The target is a DUF3081 domain-containing protein from Clostridium.

Target sequence: MIITKTLEMGGIYREDFIKYFLSIGGKTENLEIFKGHYWEVEVGYEVWSMMGSLKLHHTLITFHVEEDKFEEFISKFRLNFLRCGG

Starting binder sequence: LSIFLKLDLDDRHYFIKSKKKKDLIDFLEVQIQEVSDGKIPSGGSLNIYIGEASEEISEDSEYDYFELDLENASKEEIIAVLNKGIDVIKNA

Structure prediction before any mutation:
Amino acid sequence: MIITKTLEMGGIYREDFIKYFLSIGGKTENLEIFKGHYWEVEVGYEVWSMMGSLKLHHTLITFHVEEDKFEEFISKFRLNFLRCGG
Amino acid sequence: LSIFLKLDLDDRHYFIKSKKKKDLIDFLEVQIQEVSDGKIPSGGSLNIYIGEASEEISEDSEYDYFELDLENASKEEIIAVLNKGIDVIKNA
Repeated sequence: MIITKTLEMGGIYREDFIKYFLSIGGKTENLEIFKGHYWEVEVGYEVWSMMGSLKLHHTLITFHVEEDKFEEFISKFRLNFLRCGG
Repeated sequence: LSIFLKLDLDDRHYFIKSKKKKDLIDFLEVQIQEVSDGKIPSGGSLNIYIGEASEEISEDSEYDYFELDLENASKEEIIAVLNKGIDVIKNA
């Protein structure tokens, strides 16, 4: 069973997500879809919006991961990008 | 001097640095409006980190932290925590 989840990641550049998925062994031909043994991730292009006077971007990242690996995979991703002080 | 804001709100995860308090306040007010409009799915957590940032931010930087489990949270509770974040920024 494949679990699918999409995260909205704002204020972090798309290049950093690309580097991460390559660093964990992801293979890609287009830098849009990264494939590993039990996982596949789609890294969207940056979308810019205005929030009051703030111009800010986000990237949608869609995860497709085998059910028994899903929570561990997502947790490692979150720890890499959501650690404070970074 | 920059201020950083890190927000986790269910499947939304943002990291923002700005020298202007208004930027961070405007961001949080957009989140409040979207919660008010019912655009935040249930489940997950709300986490807010606010601190001072410099060009050479260290991992041991001091910060204010707020959290809320969203499973049984009302809109009013979520908005209250987001407003705590705004209050910290206003008093920084």

All structures and outcomes here are computed predictions, not laboratory measurements.

Round 1 applies Phe4Tyr/Asp23Asn/Tyr63Trp to the starting binder, the initial reference. Phe4 and Tyr63 contact target Cys84, and helical Asp23 contacts target Leu54. The binder ends up with about the same predicted binding. Asn23 adds a hydrogen bond to target Ser53 while Tyr4 loses its contact, changes that may offset each other.

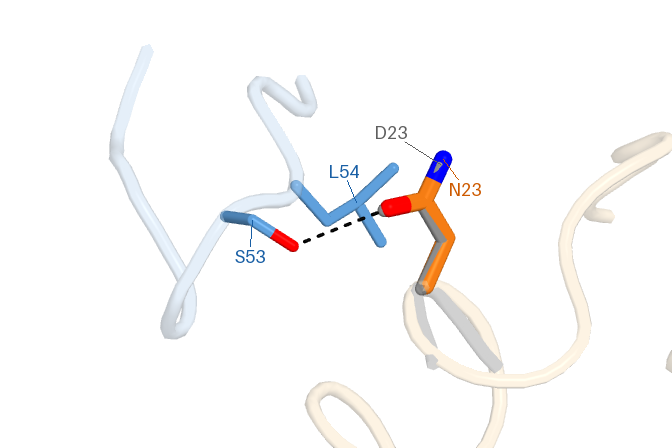
Asp23Asn beside target Ser53 and Leu54, with the old side chain gray, the new one orange and target residues blue. In every panel, a dashed line is a polar contact in that particular model; the text counts only contacts that most of the models share.

Round 2 tests Tyr14His/Ser58Asn. Tyr14, in the binder's second strand, hydrogen-bonds to target Glu8 and lies against Gly10, Leu56 and His58; binder Ser58 grazes target Gly85. The net result is much poorer predicted binding. His14 keeps the hydrogen bond but packs only against target Gly10, suggesting that the smaller ring covers too little surface.

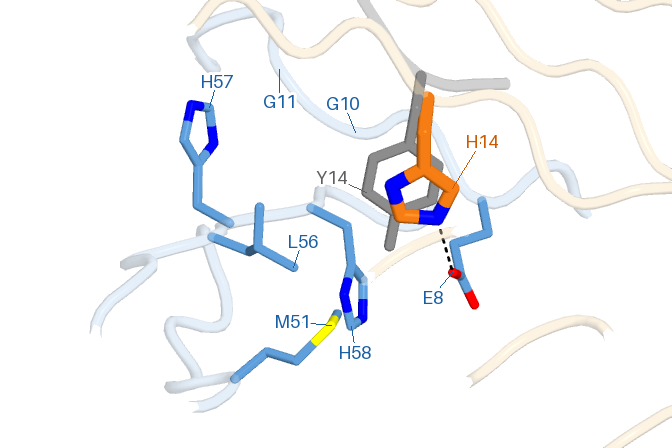
Tyr14His with target Glu8, Gly10, Leu56 and His58.

In round 3, the binder is altered by His13Met/Glu56Tyr. His13 pairs through its backbone with target Glu8 and Gly10 and touches Leu7, Met9 and Leu82; binder Glu56 has no stable contact. The modelled grip is essentially unchanged. Met13 preserves the pairing and trades target Leu7 for Arg78, apparently an even exchange.

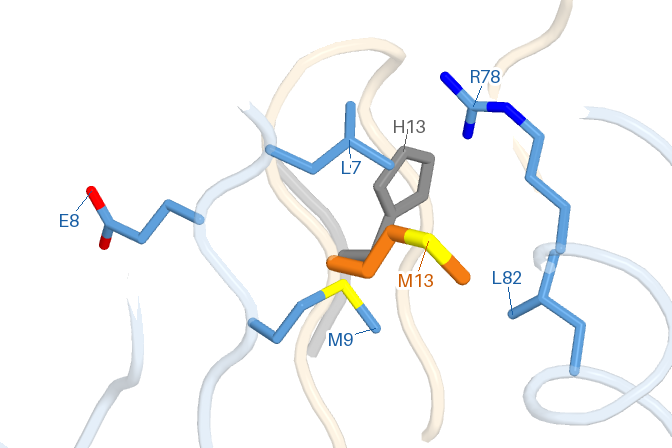
His13Met with target Leu7, Met9, Arg78 and Leu82.

Round 4 introduces Arg12Met/Tyr14Asp/Val30Phe. Arg12 and Tyr14 both contact target Glu8, and Val30 meets target Met51. These replacements likely make a far looser binder than the reference. No reliable binding arrangement emerges. Asp14 would remove an aromatic ring and put negative charge near target Glu8, a plausible cause.

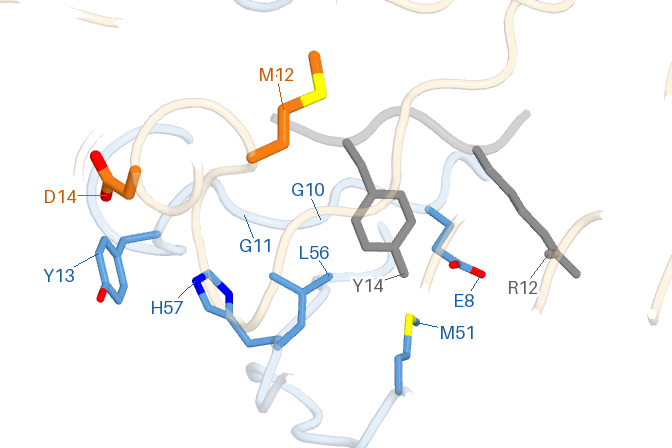
Tyr14Asp/Arg12Met laid onto the reference pose, near target Glu8, Gly10 and Leu56.

Round 5 tests Tyr49Leu/Asp64Thr. Tyr49, in the third strand, touches target Cys84, while Asp64 has no steady partner. The binder ends up binding worse in the prediction. Neither new residue holds a contact, so leucine may be too short to replace the ring.

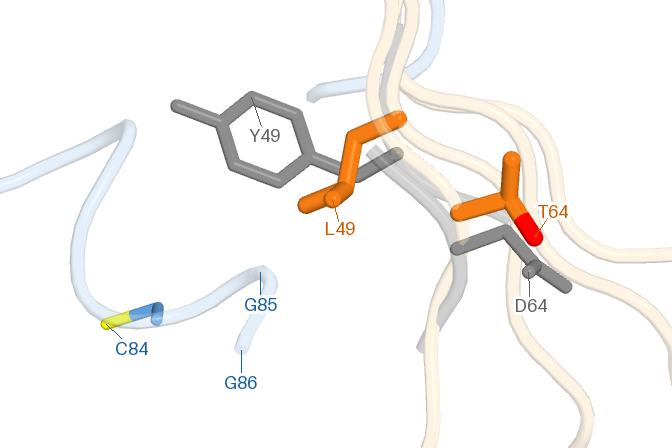
Tyr49Leu/Asp64Thr near target Cys84, Gly85 and Gly86.

Round 6 applies Lys6Tyr/Asp23Asn/Phe27Glu. Lys6 hydrogen-bonds to the backbone of target Leu82, Asp23 touches target Leu54, and Phe27 rests against target Met51 and Leu56. The outcome is much poorer predicted binding. The complex cannot be placed with confidence, perhaps because Glu27 brings a charge to a hydrophobic patch.

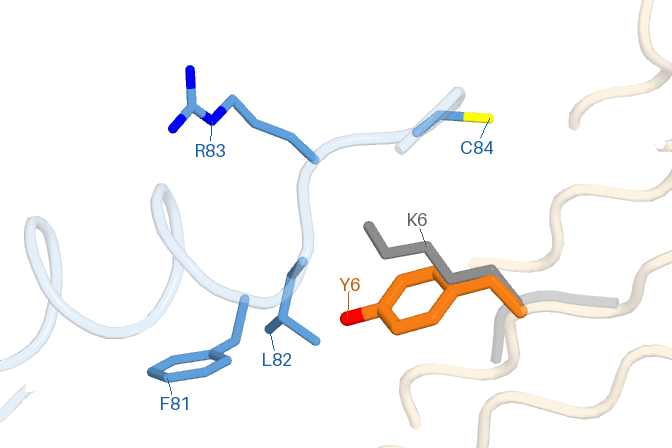
Lys6Tyr laid onto the reference pose, near target Phe81, Leu82 and Cys84.

In round 7, the binder receives Asp8Asn/Gln31Met/Ser58Glu. The old residues only brush target Leu82, Met51 and Gly85, respectively. Its predicted grip loosens. Asn8 has no steady contact, the other two remain marginal, and binder Tyr14 loses some packing. These shifts do not clearly explain the decline.

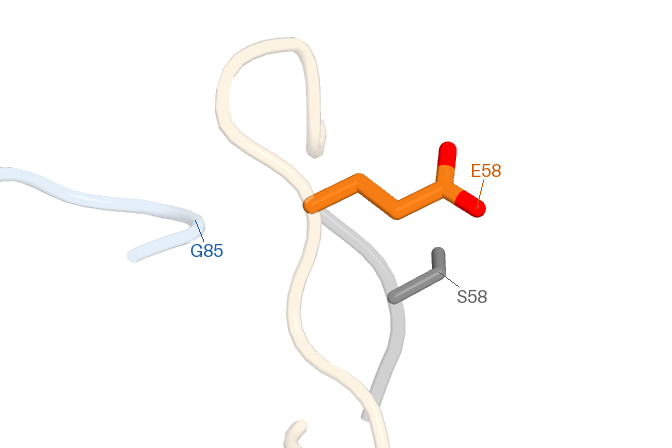
Ser58Glu beside target Gly85.

Round 8 introduces Asp8Glu/Asp23Met/Tyr49Phe, at residues that graze target Leu82, contact Leu54 and contact Cys84, respectively. The variant is likely a looser binder than the reference. Glu8 gains a salt bridge to target Arg78, but Phe49 loses Cys84 and binder Asp26 loses its hydrogen bond to target Ser53. The losses may outweigh the new charge pair.

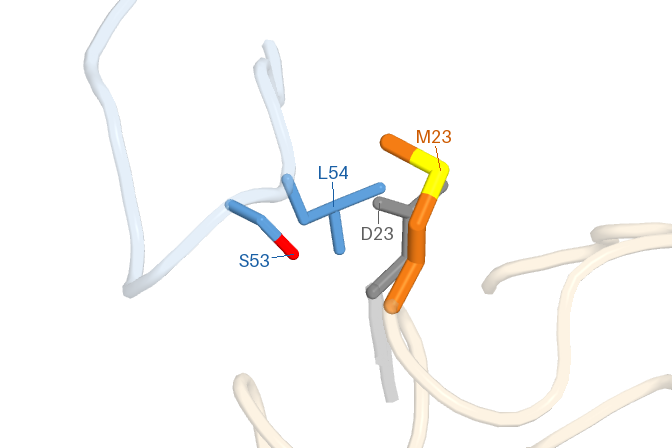
Asp23Met with target Ser53 and Leu54.

Round 9 tests Phe15Trp/Asp23Thr/Asp26Tyr. Phe15 pairs with the backbone of target Gly10, Asp23 touches target Leu54, and Asp26 meets the target's Gly52–Ser53 loop. The binder ends up with far weaker predicted binding. Its position on the target is uncertain; the bulkier Trp15 or Tyr26 may crowd the interface.

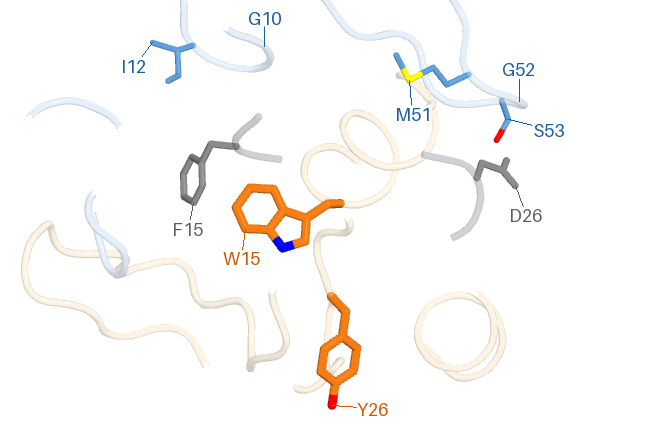
Phe15Trp/Asp26Tyr laid onto the reference pose, near target Gly10, Ile12, Gly52 and Ser53.

Round 10 applies His13Asp/Phe27Val/Tyr63Val. His13 lies against target Leu7, Met9 and Leu82, Phe27 against Met51 and Leu56, and Tyr63 against Cys84. Overall, predicted binding is much poorer. Asp13 forms a salt bridge with target Arg78, but all three positions shed contacts and binder Tyr14 loses its hydrogen bond. The new charge probably cannot offset these losses.

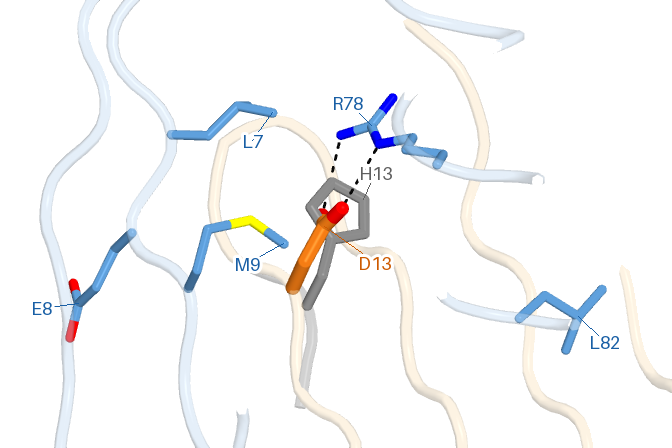
His13Asp with target Met9, Arg78 and Leu82.

In round 11, Asp10Pro/Glu56Tyr alters two binder loop residues that lack stable contacts. The computed grip stays about as it was. The Pro10 backbone accepts hydrogen bonds from target Lys5 and Arg78, while Tyr56 remains unengaged. Small packing losses at binder His13 and Tyr14 may cancel any gain.

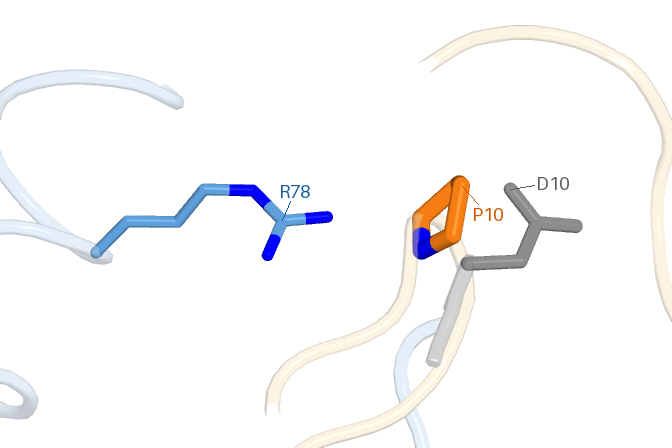
Asp10Pro beside target Arg78.

Round 12 introduces Lys6Trp/His13Val/Val30Thr. Lys6 and His13 both touch target Leu82, and Val30 touches target Met51. The binder is likely neither tighter nor looser than the reference. Trp6 gives up a hydrogen bond but reaches target Ile12 and Phe81, possibly compensating for Val13, which packs only against target Met9. Thr30 retains its contact.

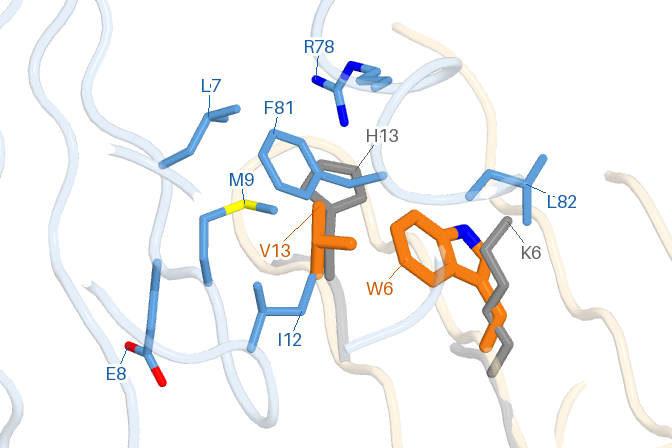
His13Val/Lys6Trp with target Met9, Ile12, Phe81 and Leu82.

Round 13 tests Lys6Tyr/His13Met/Asp26Ser. Lys6 bonds to the backbone of target Leu82, His13 sits on the target's Leu7–Gly10 strand, and Asp26 meets target Gly52 and Ser53. The binder ends up with better predicted binding, and this variant becomes the reference. Tyr6 hydrogen-bonds to the backbone of target Gly85, Met13 lies against target Met9 and Arg78, and Ser26 keeps the Ser53 bond. Binder Asp8 and Asp10 gain salt bridges to target Arg78 and Lys5, respectively. Those also appear in round 3 with Met13 and no benefit, so Tyr6, Ser26 or the combination probably matters.

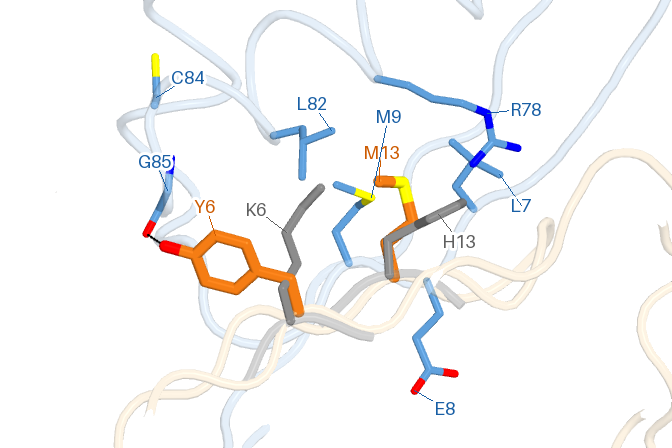
His13Met/Lys6Tyr with target Met9, Arg78, Leu82 and Gly85.

Round 14 applies Asp10Pro/Val30Tyr. Asp10 now forms salt bridges with target Lys5 and Arg78, and Val30 touches target Met51. The result is improved predicted binding, and both replacements join the reference. Pro10 engages the same partners through its backbone and may stiffen the loop, while Tyr30 covers target Gly52 as well as Met51. Pro10 brought no evident gain in round 11, which points toward Tyr30 without isolating it.

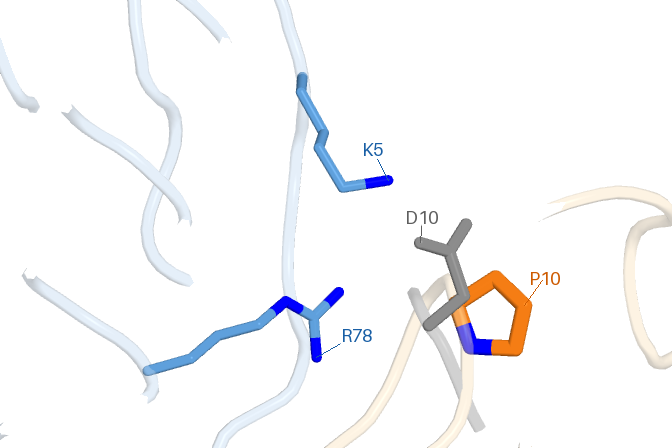
Asp10Pro with target Lys5 and Arg78.

In round 15, the binder is altered by Asp23Ser/Ser26Tyr. Both old residues hydrogen-bond to target Ser53. The modelled grip loosens sharply. Both bonds disappear: Ser23 only skims target Leu54, and Tyr26 merely leans on Ser53. This target loop appears to need close polar partners more than added bulk.

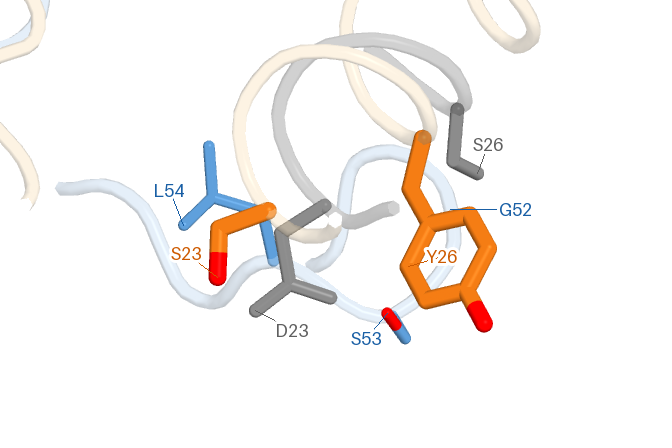
Ser26Tyr/Asp23Ser with target Gly52, Ser53 and Leu54.

Round 16 introduces Ile16Val/Lys19Tyr/Glu55Gly. Ile16 contacts target Leu54 and Leu56, while the two loop residues have no steady partners. Binding is likely no tighter or looser than in the reference. Val16 reaches both leucines and the loop positions stay unengaged, so a slightly smaller hydrophobic side chain seems sufficient.

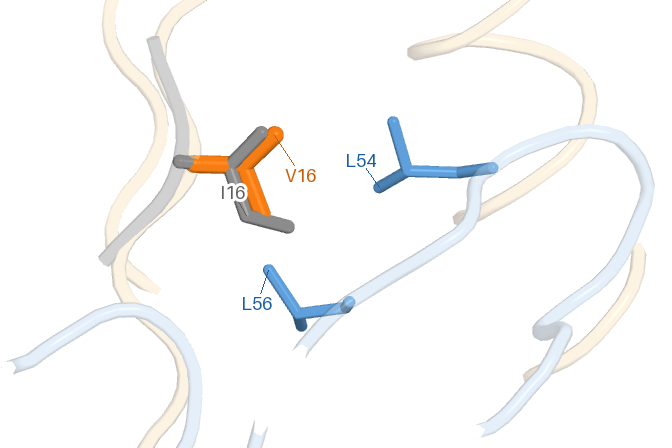
Ile16Val with target Leu54 and Leu56.

Round 17 tests Tyr6Lys/Met13Leu/Tyr30Val. In the current reference, Tyr6 bonds to the backbone of target Leu82, Met13 touches target Met9, Arg78 and Phe81, and Tyr30 covers target Met51 and Gly52. The binder ends up with weaker predicted binding. Lys6 keeps the bond, but Leu13 exchanges Arg78 and Phe81 for Leu82, and Val30 loses Gly52. The reduced reach at these two positions may be responsible.

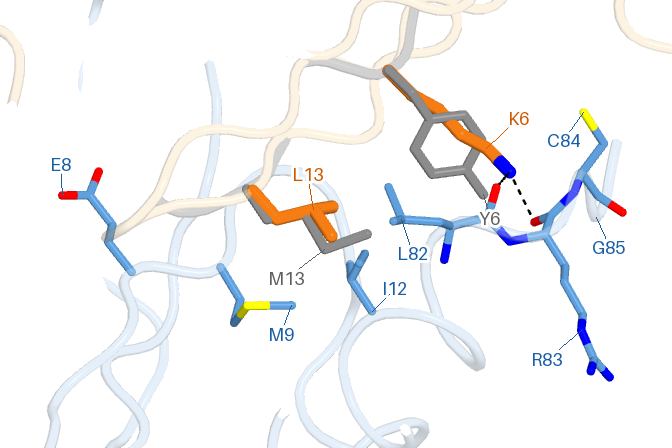
Met13Leu/Tyr6Lys with target Met9, Leu82 and Cys84.

Round 18 applies Leu9Tyr/Asp11Ile/Ile57His. The backbones of Leu9 and Asp11 bond to target Arg78 and Glu8, respectively, and Ile57 grazes target Arg83 and Gly86. The outcome is much poorer predicted binding. Both bonds persist and His57 adds one to the backbone of target Gly85. Binder Tyr14 loses some packing, but the contacts do not explain so large a drop.

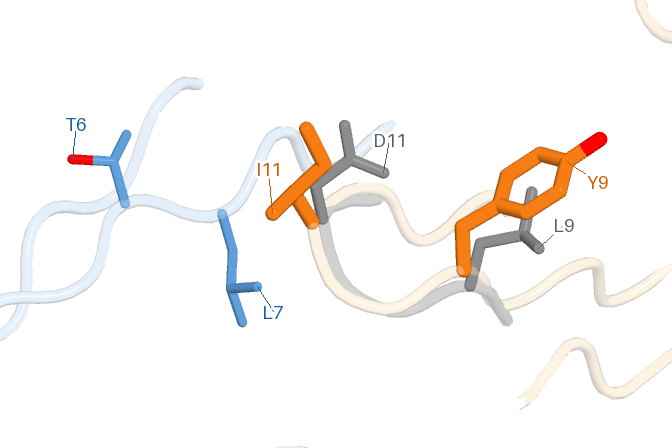
Asp11Ile/Leu9Tyr near target Thr6 and Leu7.

In round 19, the binder receives Asp8Gln/Met13Ser. Asp8 forms a salt bridge with target Arg78, and Met13 contacts target Met9, Arg78 and Phe81. Its predicted grip weakens. Gln8 touches Arg78 without pairing charges, and Ser13 retains only Met9 and the strand pairing. Together they probably leave target Arg78 less securely held.

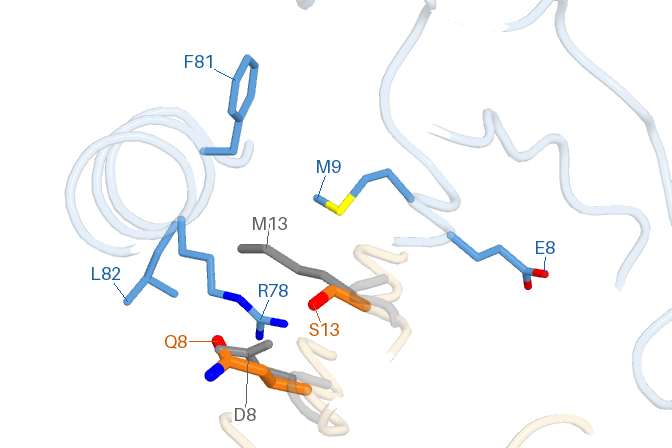
Met13Ser/Asp8Gln with target Met9, Arg78 and Phe81.

The best design is that of round 14, carrying Lys6Tyr/Asp10Pro/His13Met/Asp26Ser/Val30Tyr. It has a confidently modelled interface and is predicted to bind far better than the starting binder.

Final binder sequence: LSIFLYLDLPDRMYFIKSKKKKDLISFLEYQIQEVSDGKIPSGGSLNIYIGEASEEISEDSEYDYFELDLENASKEEIIAVLNKGIDVIKNA

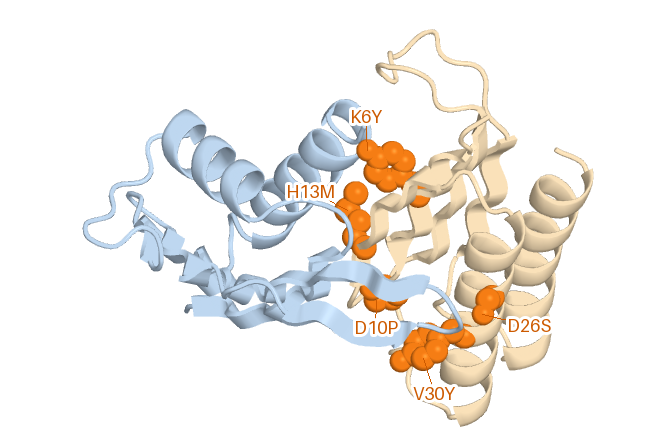
The final complex, with the target pale blue, the binder pale orange and the side chains that differ from the start as orange spheres.

Every round changes several residues, so preferences at single positions remain inferences. The predictions favor a binder whose residues 11, 13 and 15 pair by backbone with target Glu8 and Gly10. Along that strand, they favor a long nonpolar Met13 reaching target Arg78 and Phe81, Tyr14 bonding to target Glu8 while covering Leu56, and isoleucine or valine at 16. Target Arg78 is met by an acidic Asp8 and the backbones of binder residues 9 and 10, while Tyr6 and Tyr49 lie against target Leu82. On the binder helix, aromatic Phe27 and Tyr30 cover target Met51, and small polar residues at 23 and 26 hydrogen-bond to target Ser53.

The predictions disfavor variants that shrink Tyr14 or Phe27 or make them acidic, put tyrosine at 26, or replace Asp8 or Tyr49. They also suggest avoiding a new salt bridge that comes at the cost of existing packing and hydrogen bonds.